# Substitutions in a nanobody against a gp18 domain protein

The target is the cyanophage baseplate Pam3 plug gp18 domain-containing protein from Azospirillum baldaniorum.

Target sequence, possibly a single domain: MAEFEIPTIPAAQRMTITLGGTIYQLAIDWNGAASCWVLDITDQGGLGLVQGVPLVTGVNLLEQVGYLLIGGARAEILVQSDNNPDLVPSYETLGSTGHLYFTTP

Starting nanobody, numbered sequentially along the chain: EVQLVESGGGQVETGGSLRLSCQASGSISSILAVAWFRQRPGKEREFVATIHYIGDSTTYGSSVKGRFTISRDNAKSTVYLQMNSLKPEDTAVYYCYAKTRYGSSWGQGTQVTVSS

Predicted complex (target, then binder):
Amino acid sequence: MAEFEIPTIPAAQRMTITLGGTIYQLAIDWNGAASCWVLDITDQGGLGLVQGVPLVTGVNLLEQVGYLLIGGARAEILVQSDNNPDLVPSYETLGSTGHLYFTTP
Amino acid sequence: EVQLVESGGGQVETGGSLRLSCQASGSISSILAVAWFRQRPGKEREFVATIHYIGDSTTYGSSVKGRFTISRDNAKSTVYLQMNSLKPEDTAVYYCYAKTRYGSSWGQGTQVTVSS
């Protein structure tokens, strides 16, 4: 299993990233009404793979994208926090103690 | 570890320009993204701009979009913030922030003062 941190900062951000050899656009924004960070992923053609998925712990953020396979296995995006892996990142902790990981089998 | 040193701050008239520099040293190959934040007098620190090193993707705060430009010079291990059309509300201490493979680092800040 390979694990790779998607670099984040505690602010709204956009990045182009290669996941499993394919280029994607990631957007991370703060949803003030829900008090959480949210993730959008689009492919190069502008097709939204995930939209508005909360950056919460304990779940695979790609769960609803069952067709995204790398090497024949499903890739995962996971959120974890230092010293308490179940702690959901707050506005100020994303990037410092709150981390976003991409994993492949 | 990564150390960040800001420079280029100073006093400037409304409508003027300044260019801030953030020079990195230490484990600079571990840097994944660099951002500028600022703290206005009596206010919370706020986001200004960021550049992610993969693809050089940039993001700007709404109050500075169109006026500020973030860029980097890999050979000098330096990230720049070009600030144009400066306003009195841009008066703040500007901080450089680096996200690395191993954590994050803050610079000590540089003062920008925009007079009316």

All structures and binding effects here are computed, so treat them as informed estimates rather than measurements.

## Tyrosine 97 to serine

Briefly: what does tyrosine 97 to serine, in the binder's CDR3, do to binding?

Result: It is predicted to impair it.

Tyr97 lies against the target's Ile9 and Pro10, and with serine no reliable complex emerges. The small polar side chain probably cannot cover these hydrophobic loop residues. The starting design remains the baseline.

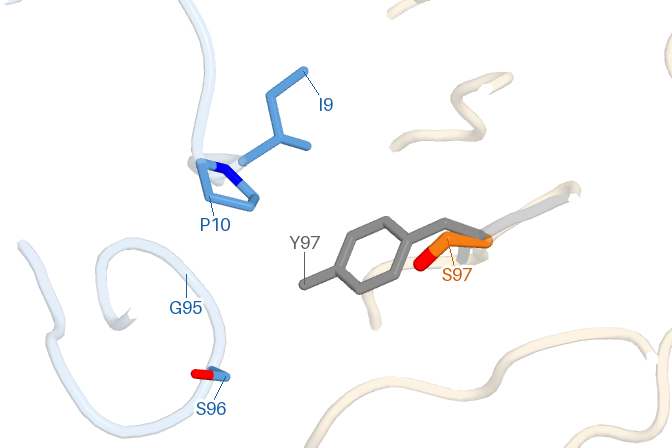
Tyrosine 97 (gray) to serine (orange), overlaid on the earlier pose, with target Ile9 and Pro10 in blue. Dashes in these pictures mark polar contacts in a single prediction; a bond that most other predictions lack is treated as absent in the text.

## Histidine 52 to arginine

Should I prioritize histidine 52 to arginine, in CDR2?

Result: No, predicted binding falls.

His52 touches the target's Pro7, Gln13 and Met15, hydrogen bonding to Gln13 and the Pro7 backbone. Arginine leaves the binding arrangement uncertain, perhaps because a long, charged chain suits this partly hydrophobic spot poorly. The baseline stays.

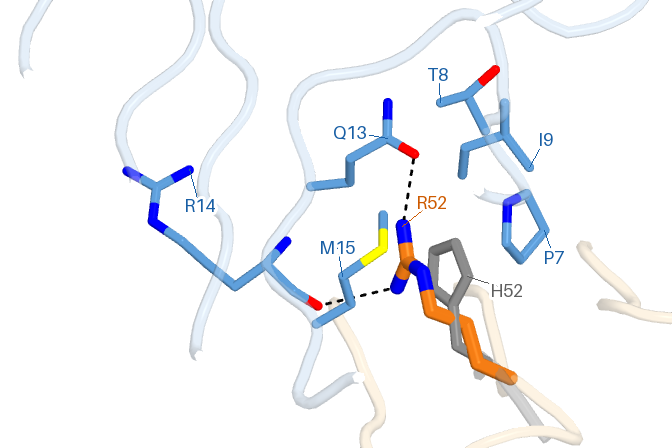
Histidine 52 to arginine, with target Pro7, Gln13 and Met15.

## Serine 104 to valine

Is binding lower or higher after serine 104 to valine, in CDR3?

Result: Much higher, by prediction.

Ser104 only grazes the target's Ser96, whereas valine rests against it. The branched side chain may fill a gap beside this loop, though one closer contact hardly explains so large a gain. This candidate becomes the baseline.

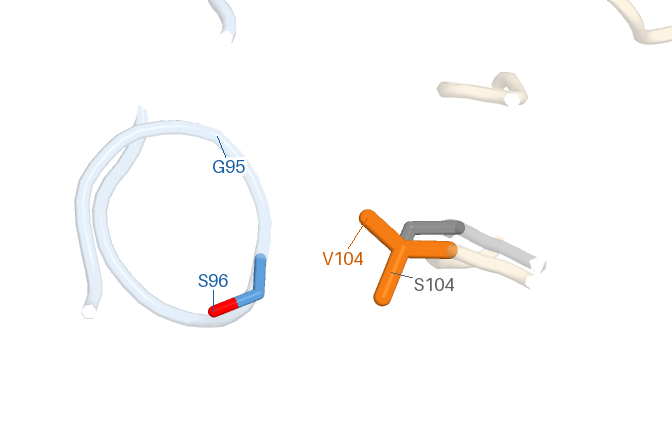
Serine 104 to valine, with target Gly95 and Ser96.

## Threonine 50 to phenylalanine

How does threonine 50 to phenylalanine, in CDR2, affect binding?

Result: It is predicted to impair it severely.

Both side chains contact the target's Ile9, but the binder's His52 now loses its hydrogen bond to the Pro7 backbone and its packing against Gln13. The ring seems too bulky to fit without disturbing its neighbor. Thr50 stays.

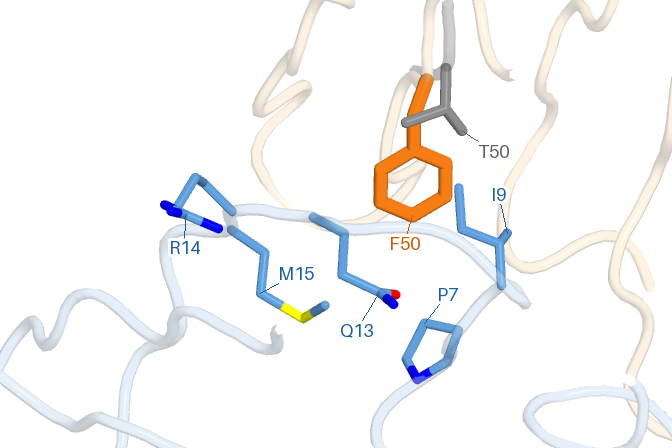
Threonine 50 to phenylalanine, with target Pro7, Ile9 and Gln13.

## Leucine 32 to lysine

Is leucine 32 to lysine, in CDR1, worth prioritizing?

Result: Not particularly, as predicted binding is about the same.

Either residue leans on the target's Pro7, so lysine's hydrocarbon stem can presumably stand in for leucine. The baseline keeps Leu32.

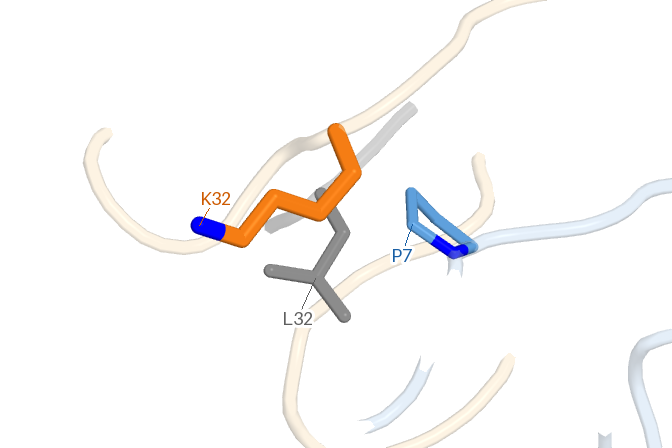
Leucine 32 to lysine, with target Pro7.

## Histidine 52 to phenylalanine

Does binding go down or up with histidine 52 to phenylalanine?

Result: Up, in the prediction.

Phenylalanine gives up histidine's hydrogen bonds but still meets the target's Pro7, Gln13 and Met15, and the binder's Ile54 gains contact with target Phe4. Alongside the arginine candidate, this suggests that a well-seated ring matters more here than polar bonding. Phe52 joins the baseline.

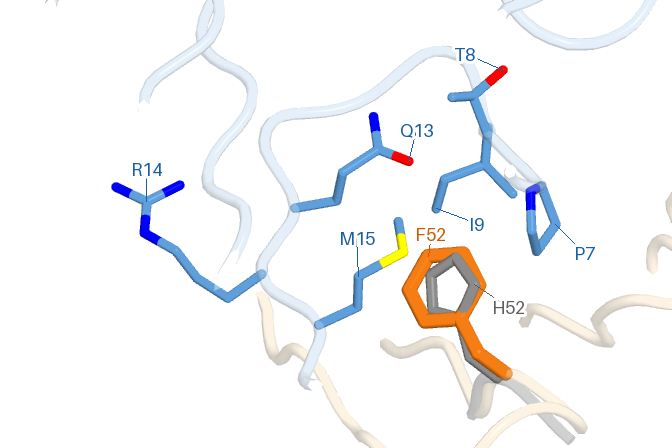
Histidine 52 to phenylalanine, with target Pro7, Gln13 and Met15.

## Isoleucine 54 to threonine, threonine 59 to phenylalanine

What do isoleucine 54 to threonine and threonine 59 to phenylalanine, both in CDR2, do to binding?

Result: They are predicted to improve it.

Thr54 keeps the target's Phe4 and Pro7 but no longer reaches Ile17. Thr59 touches target Gln13 and hydrogen bonds to the Arg14 backbone; phenylalanine trades that bond for broader contact across Ala12, Gln13 and Arg14. The binder's Ser57 also settles against target Thr16. This candidate alone cannot say which substitution helps, and both enter the baseline.

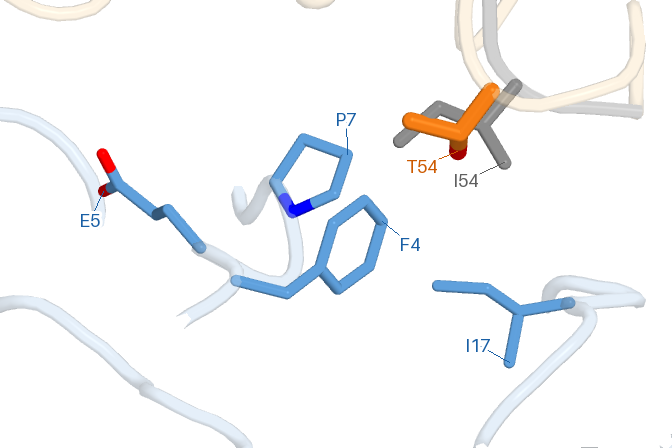
Isoleucine 54 to threonine, with target Phe4, Pro7 and Ile17.

## Threonine 50 to tryptophan

Should threonine 50 to tryptophan be a priority?

Result: No, predicted binding falls sharply.

Where threonine sits against the target's Ile9, tryptophan yields no dependable complex. As with phenylalanine, lack of room is the likely cause. Thr50 stays.

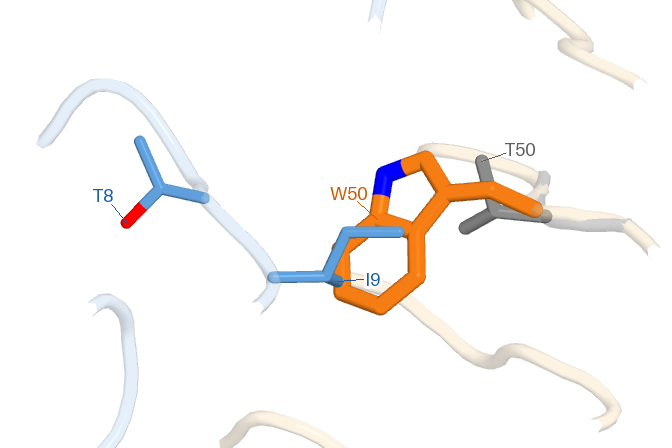
Threonine 50 to tryptophan, overlaid on the earlier pose, with target Thr8 and Ile9.

## Serine 57 to threonine, phenylalanine 59 to methionine

Is binding lower or higher after serine 57 to threonine and phenylalanine 59 to methionine, in CDR2?

Result: It is expected to be much lower.

Ser57 contacts the target's Met15 and Thr16 and hydrogen bonds to the Thr16 backbone; threonine keeps only Met15. Met59 spans the same target residues as the ring, while the binder's Phe52 loses Gln13. Threonine's extra methyl may crowd the target strand, or flexible methionine may fit less snugly, but the effects cannot be separated. Neither is kept.

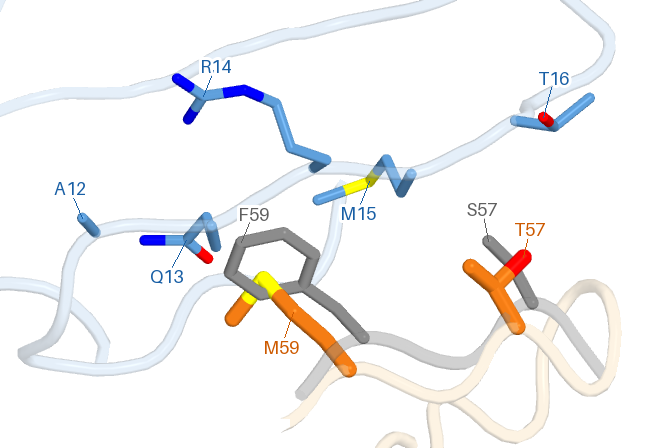
Serine 57 to threonine and phenylalanine 59 to methionine, with target Ala12 through Thr16.

## Phenylalanine 59 to tyrosine

In short, how does phenylalanine 59 to tyrosine affect binding?

Result: Essentially no effect is predicted.

Both rings cover the target's Ala12, Gln13 and Arg14, and the added hydroxyl finds no new partner. Phe59 stays.

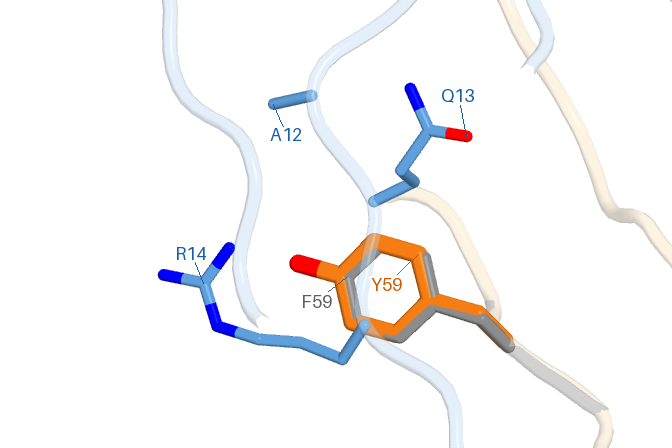
Phenylalanine 59 to tyrosine, with target Ala12, Gln13 and Arg14.

## Tyrosine 97 to phenylalanine

Should I move tyrosine 97 to phenylalanine up my list?

Result: There is no particular reason to, since predicted binding holds steady.

Phenylalanine preserves the contacts with the target's Ile9 and Pro10. Given the serine result, the ring appears to do the work and the hydroxyl looks dispensable. The baseline retains Tyr97.

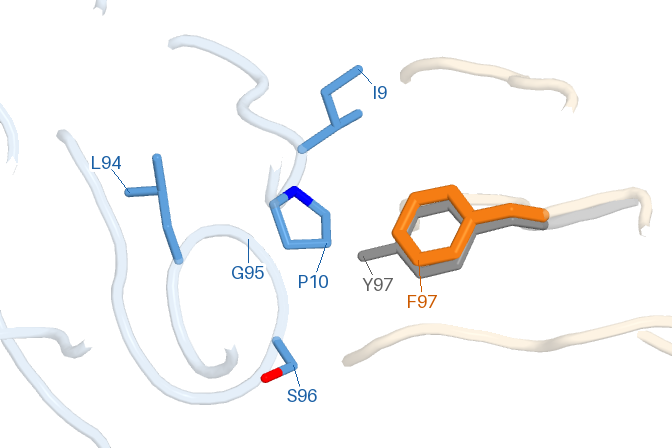
Tyrosine 97 to phenylalanine, with target Ile9 and Pro10.

## Alanine 33 to leucine, tyrosine 97 to tryptophan

Does binding fall or rise with alanine 33 to leucine, in CDR1, plus tyrosine 97 to tryptophan?

Result: It is predicted to fall.

Ala33 just brushes the target's Pro7, while leucine reaches Pro7, Thr8 and Ile9. Trp97 still meets target Ile9 and Pro10. The binder's Lys99 gains Pro7, but its Phe52 loses Gln13. Extra bulk around this loop may shift the fit, though either substitution could be responsible. The baseline stands.

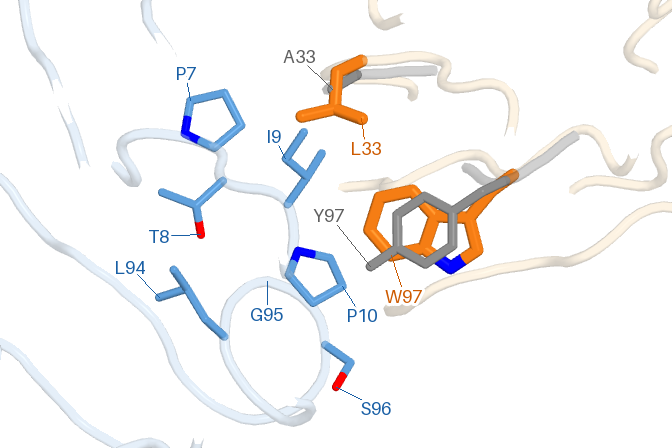
Alanine 33 to leucine and tyrosine 97 to tryptophan, with target Pro7 through Pro10.

## Phenylalanine 52 to tryptophan, arginine 101 to histidine

What happens to binding with phenylalanine 52 to tryptophan and, in CDR3, arginine 101 to histidine?

Result: The prediction is about the same.

Trp52 keeps phenylalanine's contacts, adds the target's Thr8 and Ile9, and hydrogen bonds to the Arg14 backbone. Residue 101 only skims target Glu5 either way. The binder's Ser57 stops packing against Met15 and Thr16, and its Lys99 gains Pro7 but loses a hydrogen bond to target His99. Gains and losses may cancel, and neither substitution is adopted.

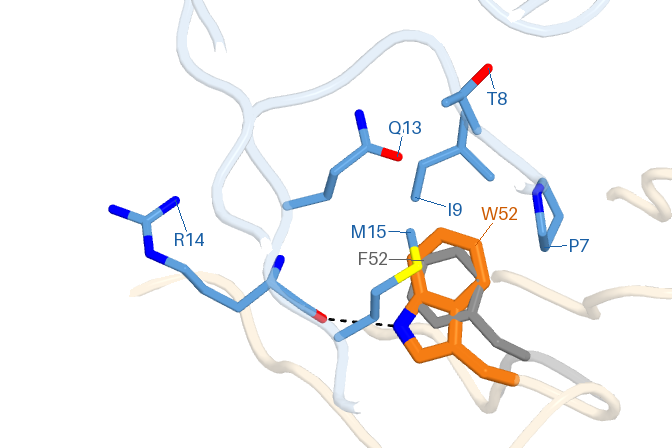
Phenylalanine 52 to tryptophan, with target Pro7 to Ile9 and Gln13 to Met15.

## Threonine 50 to leucine, lysine 99 to asparagine

Should I prioritize threonine 50 to leucine together with lysine 99 to asparagine, in CDR3?

Result: No, predicted binding drops steeply.

In the baseline, Thr50 meets the target's Ile9, while Lys99 forms a salt bridge with target Glu5 and hydrogen bonds to His99 and the Gly95 backbone. The candidate has no trustworthy bound structure. Short, neutral asparagine cannot make that salt bridge, and leucine enlarges a seemingly cramped position, so either could be at fault. Both are discarded.

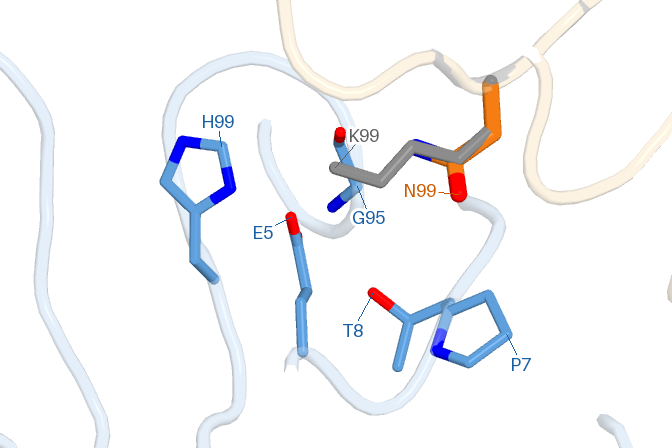
Lysine 99 to asparagine, overlaid on the earlier pose, with target Glu5, Gly95 and His99.

## Alanine 33 to asparagine

Is binding lower or higher after alanine 33 to asparagine?

Result: Much lower, by prediction.

Alanine makes only glancing contact with the target's Pro7, yet asparagine leaves no convincing complex. A larger polar group may not fit beside this mostly hydrophobic loop. Ala33 stays.

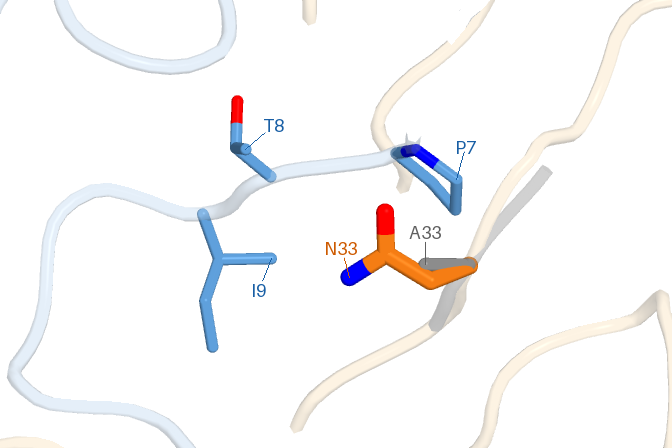
Alanine 33 to asparagine, overlaid on the earlier pose, with target Pro7, Thr8 and Ile9.

## Threonine 54 to isoleucine

Briefly: how does threonine 54 to isoleucine affect binding?

Result: It has essentially no predicted effect.

Restoring isoleucine adds the target's Ile17 back to the Phe4 and Pro7 contacts, without evident benefit. This points to Phe59 as the source of the earlier paired improvement. Thr54 stays.

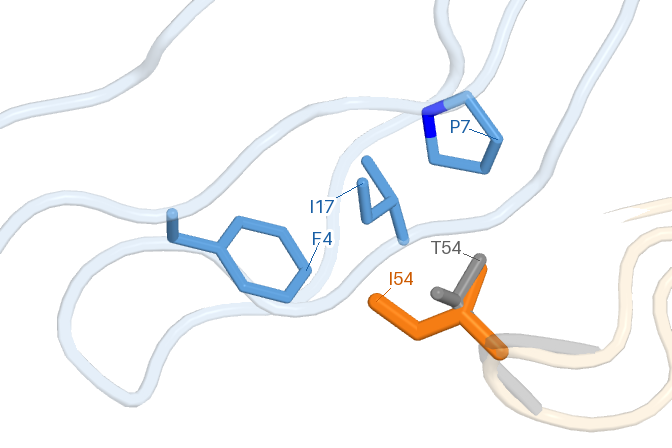
Threonine 54 to isoleucine, with target Phe4, Pro7 and Ile17.

## Serine 57 to asparagine

Does serine 57 to asparagine deserve priority?

Result: No, predicted binding declines.

Like serine, asparagine touches the target's Met15 and Thr16 and hydrogen bonds to the Thr16 backbone, so the contacts do not explain the loss. Ser57 stays.

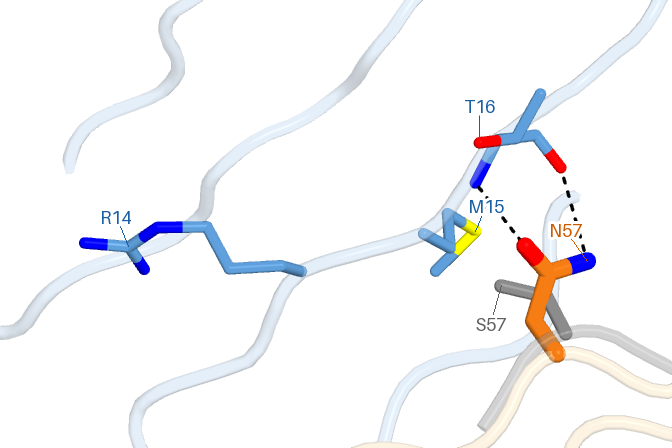
Serine 57 to asparagine, with target Met15 and Thr16.

## What this target wants

The best design carries Phe52, Thr54, Phe59 and Val104. Its modelled interface is confident, and it is predicted to bind far better than the start.

Final sequence: EVQLVESGGGQVETGGSLRLSCQASGSISSILAVAWFRQRPGKEREFVATIFYTGDSTFYGSSVKGRFTISRDNAKSTVYLQMNSLKPEDTAVYYCYAKTRYGVSWGQGTQVTVSS

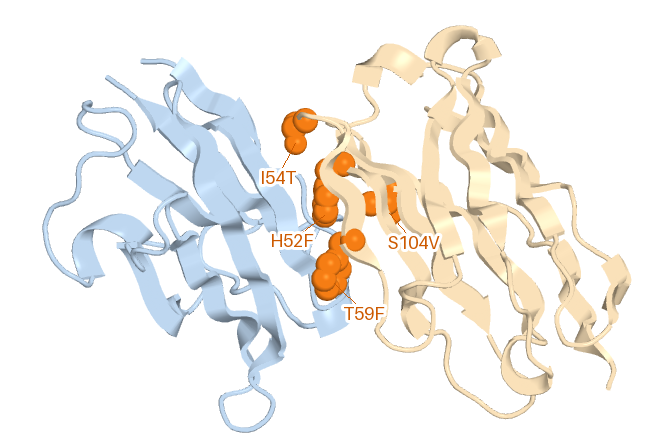
The final complex, with the target pale blue, the binder pale orange and the substituted side chains as orange spheres.

The predictions favor aromatic rings at three binder positions: phenylalanine at 52 against the target's Pro7, Gln13 and Met15, phenylalanine or tyrosine at 59 over Ala12 to Arg14, and either ring at 97 on Ile9 and Pro10. Valine at 104, beside target Ser96, gives the largest predicted gain. The binder's Lys99, paired with target Glu5, looks worth keeping, though it is never changed alone. The same goes for keeping framework Phe37 and Phe47, which flank target Ile9 to Ala11 and are untested.

Elsewhere the predictions favor small side chains on the binder: Ala33, Thr50 and Ser57. Positions 32 and 54 tolerate the alternatives tried. They argue against bulk at 50, asparagine at 33 or 57, arginine at 52 and serine at 97, and they do not reward extra contacts for their own sake.